# Side-chain swaps in a minibinder against a GNAT acetyltransferase

The target was a GNAT family N-acetyltransferase from Alphaproteobacteria.

Target sequence: MDHPEARPATTADLPEVHALIESAYRGDTAKAGWTHEADLLEGPRTSLEALEAILGNPDELLLLFRDGSAIIGCVHLTRLSATSAYFGLLTVQPGRQSGGLGKHIIATAEREAMRRFGARTMELSVVSQRPELIAYYTRRGYIETGDMKPFPIPLDPPFFLAVMRKPLENTI

Starting binder sequence: SNFSEEEIEKFANQAQIILNEMDGPPGQHKETSDDKLVELLSQQTRFKDLSEDDLKEVVRIVKSR

Here is the predicted structure of the unmutated complex.
């Protein structure tokens, strides 16, 4: 199976990619009945306005991955400095999440950050309460920096995101 | 179980959102053992009344999605 090529999102893509992100993070059953008791777990993961802002910012990039005409994955890249980038909003279509697409998206994000932003390091955030995910990124060359960020969902007890960083290879 | 099938489904919806936000890509938790996910979720106040068997069912539902 060939890995899909990455392409920058256009405005016309945004409704579809927004739906992909929402289905992956929130599921297809987002009717009010199941969430009316929920505190901050309700609502969308992102907005069309937020995605449009990415397209308008030269320091940001929304990469899309297609199977034919369908968008099956995405990732959001941000330039943090002249030499560093960050990726987030890594999304794989539900039903494809065990097929290696996630690894392909990460590798593509690293190459595109070097090519488009001149990045020599890539940064990401991993919840500290799941050490197997930290191990996953450690096997891919990421190292914990010691910096922490709050987890975006207000949980009791709260969780935190460990910041990890990887030197990017200057290879073609 | 002290919870109906509908109530377990609602807990699974909440767990799905939490686990997908914790993953690198959503769905990465499907590669984590059920026991580790049950332990992780059991620590959260919102799931404190679920028995271990209820939490196992929640994890099964979440992984089937």
């Amino acid at each position: 199976m060939d890995h899909p090529e990455a392409r920058p999102a256009t405005t016309a893509d945004l409704p579809e990619v927004h739906a992909l992100i929402e289905s992956a993070y929130r599921g297809d059953t987002a009717k009010a009945g199941w969430t009316h008791e929920a505190d901050l777990l309700e609502g969308p993961r992102t907005s069309l306005e937020a995605l449009e802002a990415i397209l308008g910012n030269p320091d940001e990039l929304l990469l899309l991955f297609r199977d034919g005409s369908a968008i099956i994955g995405c990732v959001h890249l941000t330039r943090l400095s002249a030499t560093s980038a960050y990726f987030g909003l890594l999304t794989v279509q539900p039903g494809r999440q065990s097929g290696g697409l996630g690894k392909h998206i990460i590798a593509t994000a690293e190459r595109e950050a070097m090519r488009r932003f001149g990045a020599r390091t890539m940064e990401l955030s991993v919840v500290s309460q799941r050490p197997e995910l930290i191990a996953y990124y450690t096997r891919r060359g990421y190292i914990e920096t010691g910096d922490m960020k709050p987890f975006p969902i207000p949980l009791d007890p709260p969780f935190f995101l460990a910041v990890m960083r990887k030197p990017l290879e200057n290879t073609i | 179980s002290n919870f109906s099938e509908e109530e377990i489904e609602k807990f699974a919806n909440q767990a799905q959102i939490i686990l997908n936000e914790m993953d690198g890509p959503p769905g990465q938790h499907k590669e984590t053992s059920d026991d580790k996910l049950v332990e992780l979720l059991s620590q959260q106040t919102r799931f404190k009344d679920l028995s271990e068997d209820d939490l196992k069912e929640v994890v099964r539902i979440v992984k089937s999605r």

All structures and binding outcomes below were computed rather than measured.

## 1. Gln44→Ser + Thr45→His

When Gln44→Ser + Thr45→His was introduced, the predicted complex was far weaker. In the parent sequence, these loop residues had hydrogen-bonded to the target's Asp156–Pro157 segment, with Gln44 also resting against target Leu155 and Phe159. The mutant could not be placed reliably, suggesting that this loop was an anchor.

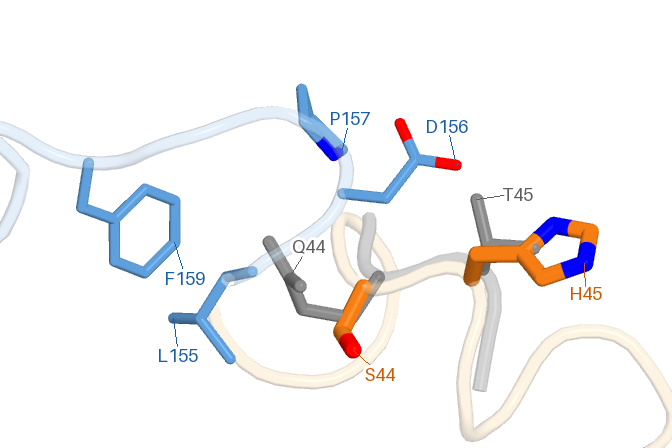
Gln44→Ser + Thr45→His on the parent's pose, with old side chains gray, new ones orange, and target Leu155, Asp156, Pro157 and Phe159 blue. Dashes in these pictures mark polar contacts in a single prediction; the discussion ignores those that don't recur across predictions.

## 2. Gln16→Glu + Arg46→Gln

When Gln16→Glu + Arg46→Gln was modeled, stability was essentially unaffected. Glu16, in the first helix, gained a hydrogen bond to target Thr29, while loop position 46 lost its salt bridge to target Asp39. These effects may have canceled, and the parent sequence was retained.

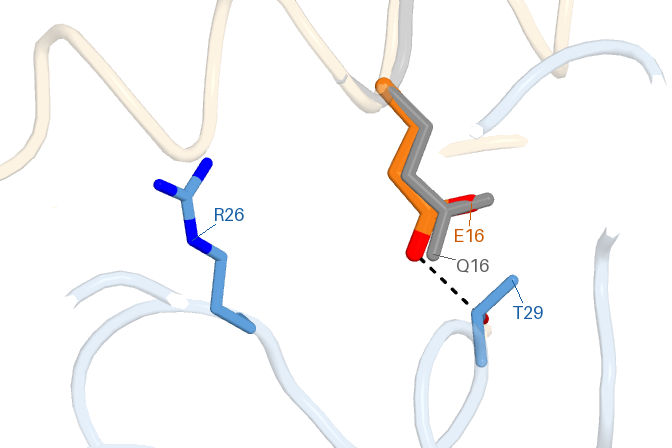
Gln16→Glu near target Arg26 and Thr29, with the parent laid onto the new pose.

## 3. Gln16→Glu + Arg46→Ser

Versus the parent sequence, Gln16→Glu + Arg46→Ser was predicted to be the stronger binder. Glu16 only grazed the target and Ser46 gave up the salt bridge, but the binder shifted, bringing its Ile17 against target Ile153 and its Leu19 against target Arg26. Only position 46 distinguished this mutant from the previous one, so serine may have helped indirectly. This became the parent sequence.

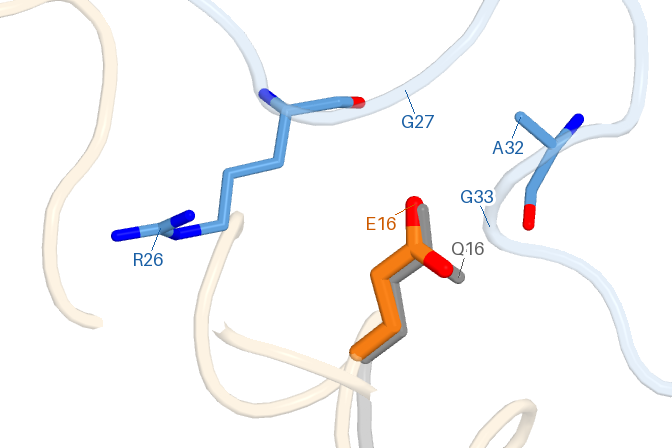
Gln16→Glu near target Arg26 and Gly27, with the parent laid onto the new pose.

## 4. Gln43→Met + Gln44→Leu

Predicted binding after Gln43→Met + Gln44→Leu was weaker. Met43, in the second helix, and Leu44 both reached target Phe159, but leucine could not reproduce glutamine's hydrogen bonds to the backbone of target Asp156 and Pro157. Nonpolar contact was apparently a poor substitute.

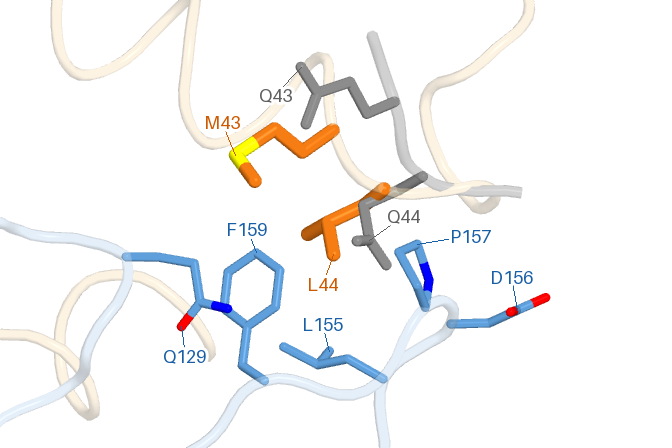
Gln43→Met + Gln44→Leu beside target Leu155, Asp156, Pro157 and Phe159.

## 5. Lys10→Arg + Asn13→Ala

With Lys10→Arg + Asn13→Ala introduced, the computed complex was much weaker. Neither first-helix position held a steady contact before or after. Binder Pro26 lost a backbone hydrogen bond to target Val92, but local contacts did not explain the decline.

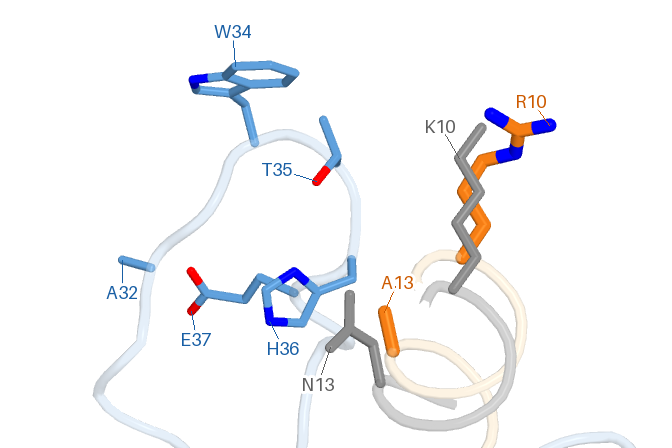
Lys10→Arg + Asn13→Ala with target Trp34, His36 and Glu37.

## 6. Gln44→Glu + Thr45→Ile

When Gln44→Glu + Thr45→Ile was modeled, the complex was greatly destabilized. No dependable pose emerged. Glutamate would bring negative charge near target Asp156, and isoleucine lacks the hydroxyl through which Thr45 had bonded to it, so either swap could have loosened the loop.

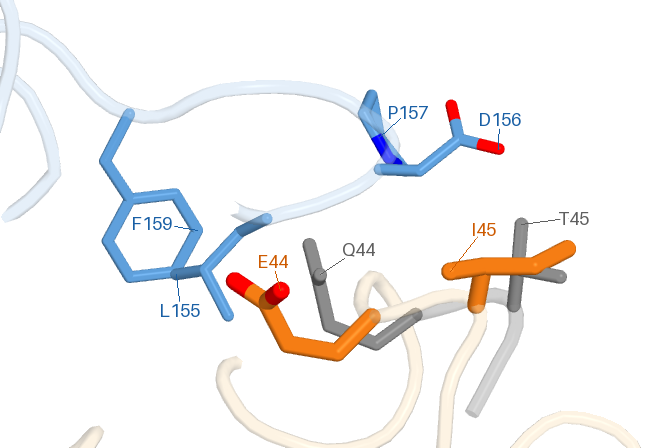
Gln44→Glu + Thr45→Ile on the parent's pose, beside target Asp156 and Pro157.

## 7. His29→Tyr + Lys36→Val

Against the parent sequence, His29→Tyr + Lys36→Val was predicted to bind far more weakly. Loop residue His29 had nestled among target Leu133, Tyr136 and Tyr137, hydrogen-bonding to Tyr137, whereas Lys36 in the second helix had scarcely reached the target. The larger ring may not have fitted, although the mutant's pose was too uncertain to tell.

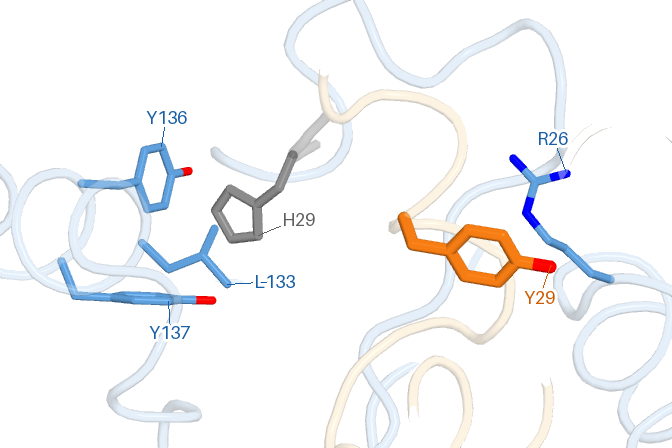
His29→Tyr on the parent's pose, among target Leu133, Tyr136 and Tyr137.

## 8. Gln43→Met + Thr45→Asp

Computed binding after Gln43→Met + Thr45→Asp was far weaker. Position 43 remained marginal to the interface. Asp45 kept the backbone pairing with target Asp156 but lost threonine's side-chain hydrogen bonds and set two negative charges together, a likely source of repulsion.

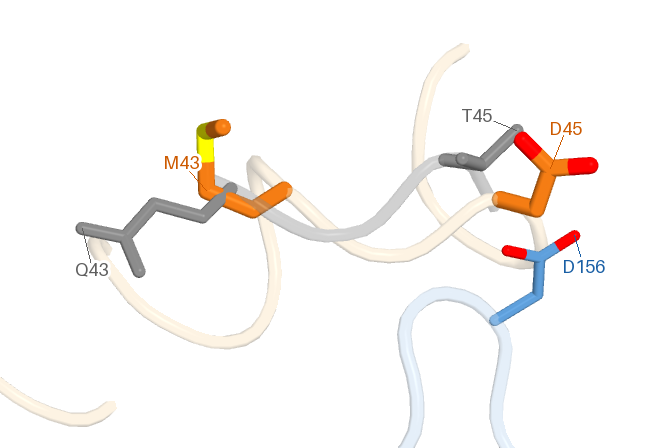
Gln43→Met + Thr45→Asp beside target Asp156.

## 9. Pro26→Val + Lys30→Tyr

When Pro26→Val + Lys30→Tyr was introduced, the predicted complex was tighter. The pose shifted, and loop position 26 left target Ala24 and Val92 for Phe87, Leu124 and Tyr137. Binder Tyr30 kept lysine's backbone bond to target Arg130 and added packing against Glu132, Leu133 and Tyr136. Both swaps plausibly suited this largely hydrophobic region, though neither was tested alone. Both entered the parent sequence.

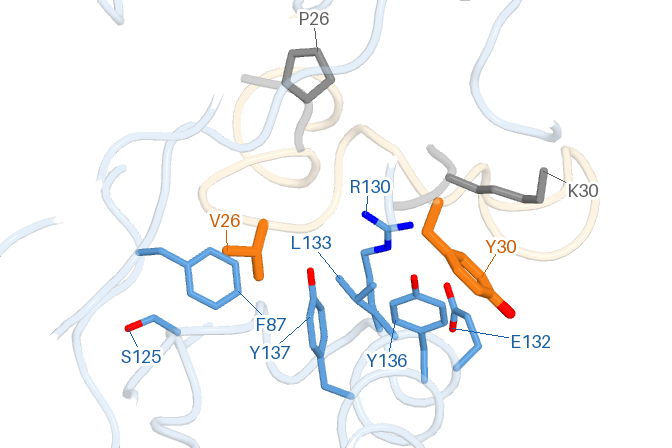
Pro26→Val + Lys30→Tyr among target Phe87, Leu133, Tyr136 and Tyr137, with the parent laid onto the new pose.

## 10. Ile17→Met + Met22→Gln

Modeling Ile17→Met + Met22→Gln gave a strongly destabilized complex. In the first helix, Ile17 had touched target Ile153, and Met22 had lain against target Arg130, Phe151 and Phe159. The mutant found no convincing pose, perhaps because polar glutamine matched those aromatic rings poorly.

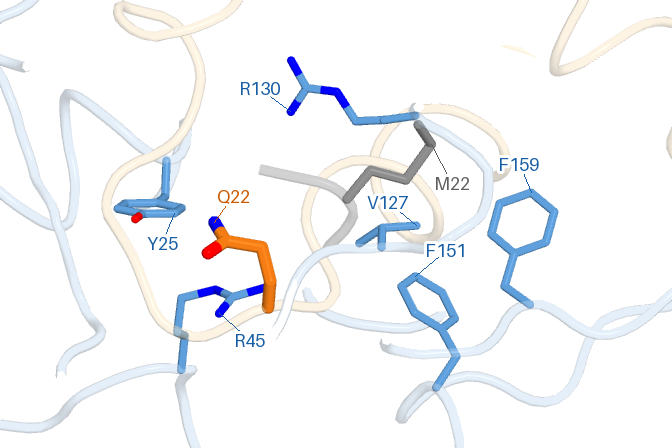
Met22→Gln on the parent's pose, near target Arg130, Phe151 and Phe159.

## 11. His29→Val + Thr45→Lys

Versus the parent sequence, His29→Val + Thr45→Lys was predicted to be the weaker binder. Val29 preserved much of histidine's packing but not its hydrogen bond, by now to target Tyr136. Lys45 still touched target Asp156 but hydrogen-bonded only through its backbone, suggesting that opposite charge did not replace threonine's hydroxyl.

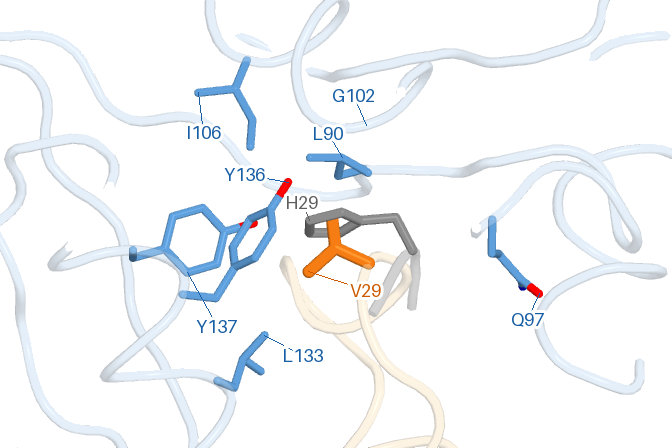
His29→Val among target Leu90, Gly102, Tyr136 and Tyr137.

## 12. Glu16→Arg + Glu21→Lys

Binding after Glu16→Arg + Glu21→Lys was predicted to be much weaker. Glu16 had only brushed the target, but Glu21, in the same helix, had formed a salt bridge with target Arg45. Lys21 retained the packing on target Phe151, Pro152 and Ile153, making the lost charge pair the likelier cause.

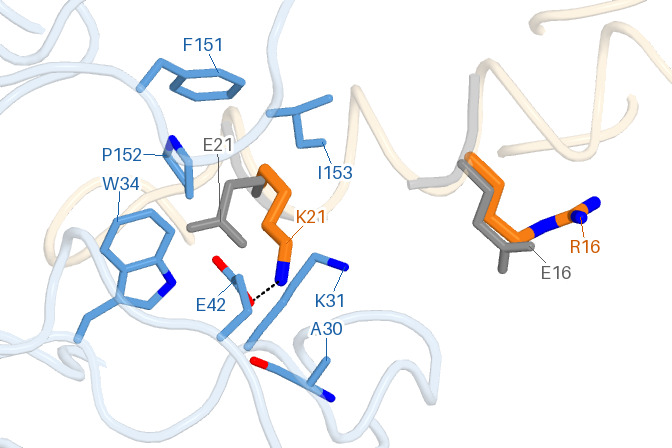
Glu16→Arg + Glu21→Lys with target Lys31, Phe151, Pro152 and Ile153.

## 13. Glu21→Ile + Pro25→Arg

Once Glu21→Ile + Pro25→Arg was introduced, the modeled complex was far weaker. Its pose was unresolved. Isoleucine could not pair with target Arg45, and replacing the rigid loop proline may have disturbed its backbone bonds to target Leu89 and Leu90.

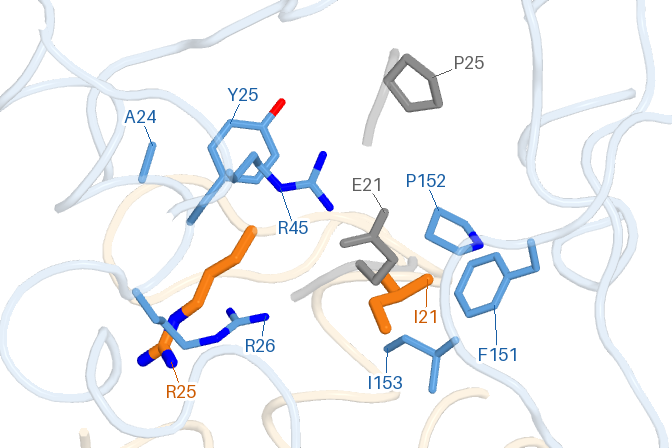
Glu21→Ile + Pro25→Arg on the parent's pose, near target Tyr25, Arg45 and Phe151.

## 14. Val26→Gly + His29→Leu

When Val26→Gly + His29→Leu was modeled, the complex was severely destabilized. Gly26 kept a backbone bond to target Tyr137 but lost valine's hydrophobic packing, and Leu29 could not hydrogen-bond to target Tyr136. Binder Pro25 also lost its backbone bonds, suggesting a wider loosening of the loop.

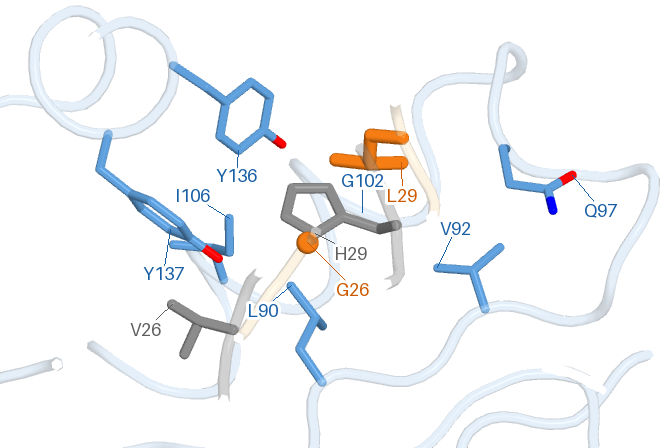
Val26→Gly + His29→Leu among target Leu90, Gln97, Tyr136 and Tyr137.

## 15. Leu41→Phe + Ser46→Arg

Relative to the parent sequence, Leu41→Phe + Ser46→Arg was predicted to bind more strongly. Position 41, in the second helix, made no lasting target contact with either side chain. Unlike serine, the restored Arg46 formed a salt bridge, this time with target Glu37. That pairing may explain the gain, though an indirect effect of Phe41 remained possible. Both swaps were carried forward.

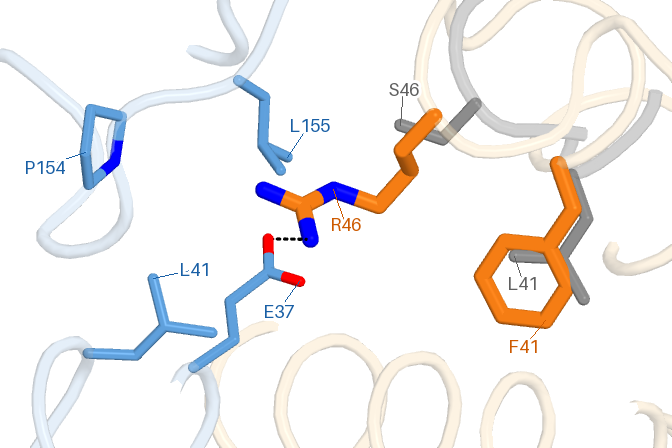
Leu41→Phe + Ser46→Arg with target Glu37, Leu41, Pro154 and Leu155.

## 16. His29→Ile + Glu39→Lys

Predicted binding after His29→Ile + Glu39→Lys was weaker. Ile29 touched only target Tyr136, losing the hydrogen bond and histidine's broader packing. Position 39, in the second helix, stayed clear of the target, so the loop swap was the likelier cause.

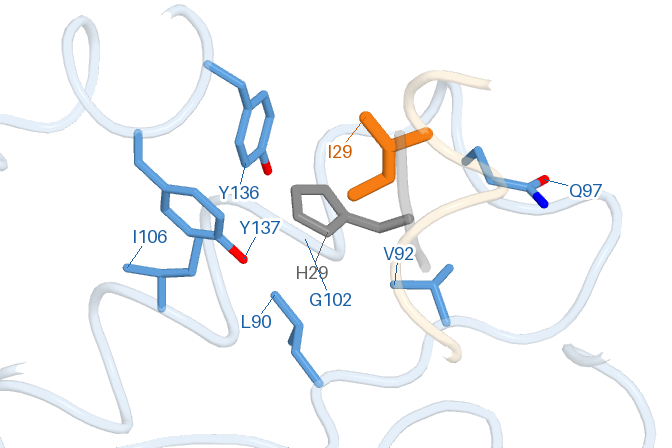
His29→Ile among target Leu90, Val92, Tyr136 and Tyr137.

## What the predictions favored

Mutant 15 was the best design, with predicted binding far stronger than at the start. Its net changes were Gln16→Glu + Pro26→Val + Lys30→Tyr + Leu41→Phe.

Final binder sequence: SNFSEEEIEKFANQAEIILNEMDGPVGQHYETSDDKLVELFSQQTRFKDLSEDDLKEVVRIVKSR

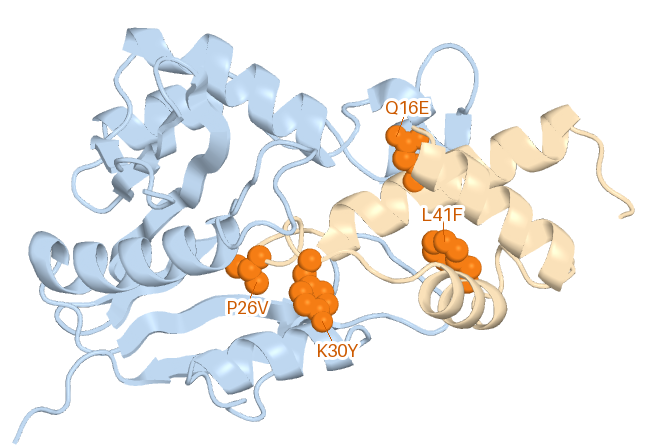
The final complex, with the target pale blue, the binder pale orange and side chains that differ from the start as orange spheres.

Because swaps came in pairs, preferences at single positions were inferred. In the binder's first helix, the predictions favored acidic Glu21 opposite target Arg45, flanked by hydrophobic Ile17 and Met22. In the following loop, they favored Pro25 for backbone pairing, Val26 and Tyr30 for nonpolar and aromatic packing, and His29 for packing combined with a hydrogen bond. After the second helix, they favored neutral, polar Gln44 and Thr45 against target Asp156 and Pro157. Position 46 depended on context, with arginine favored in the design where it reached target Glu37.

The predictions argued against removing the acid at binder position 21, making 22 polar, stripping the side chain from 26, replacing His29, or trading the hydrogen bonds of Gln44 and Thr45 for charge or hydrophobic bulk.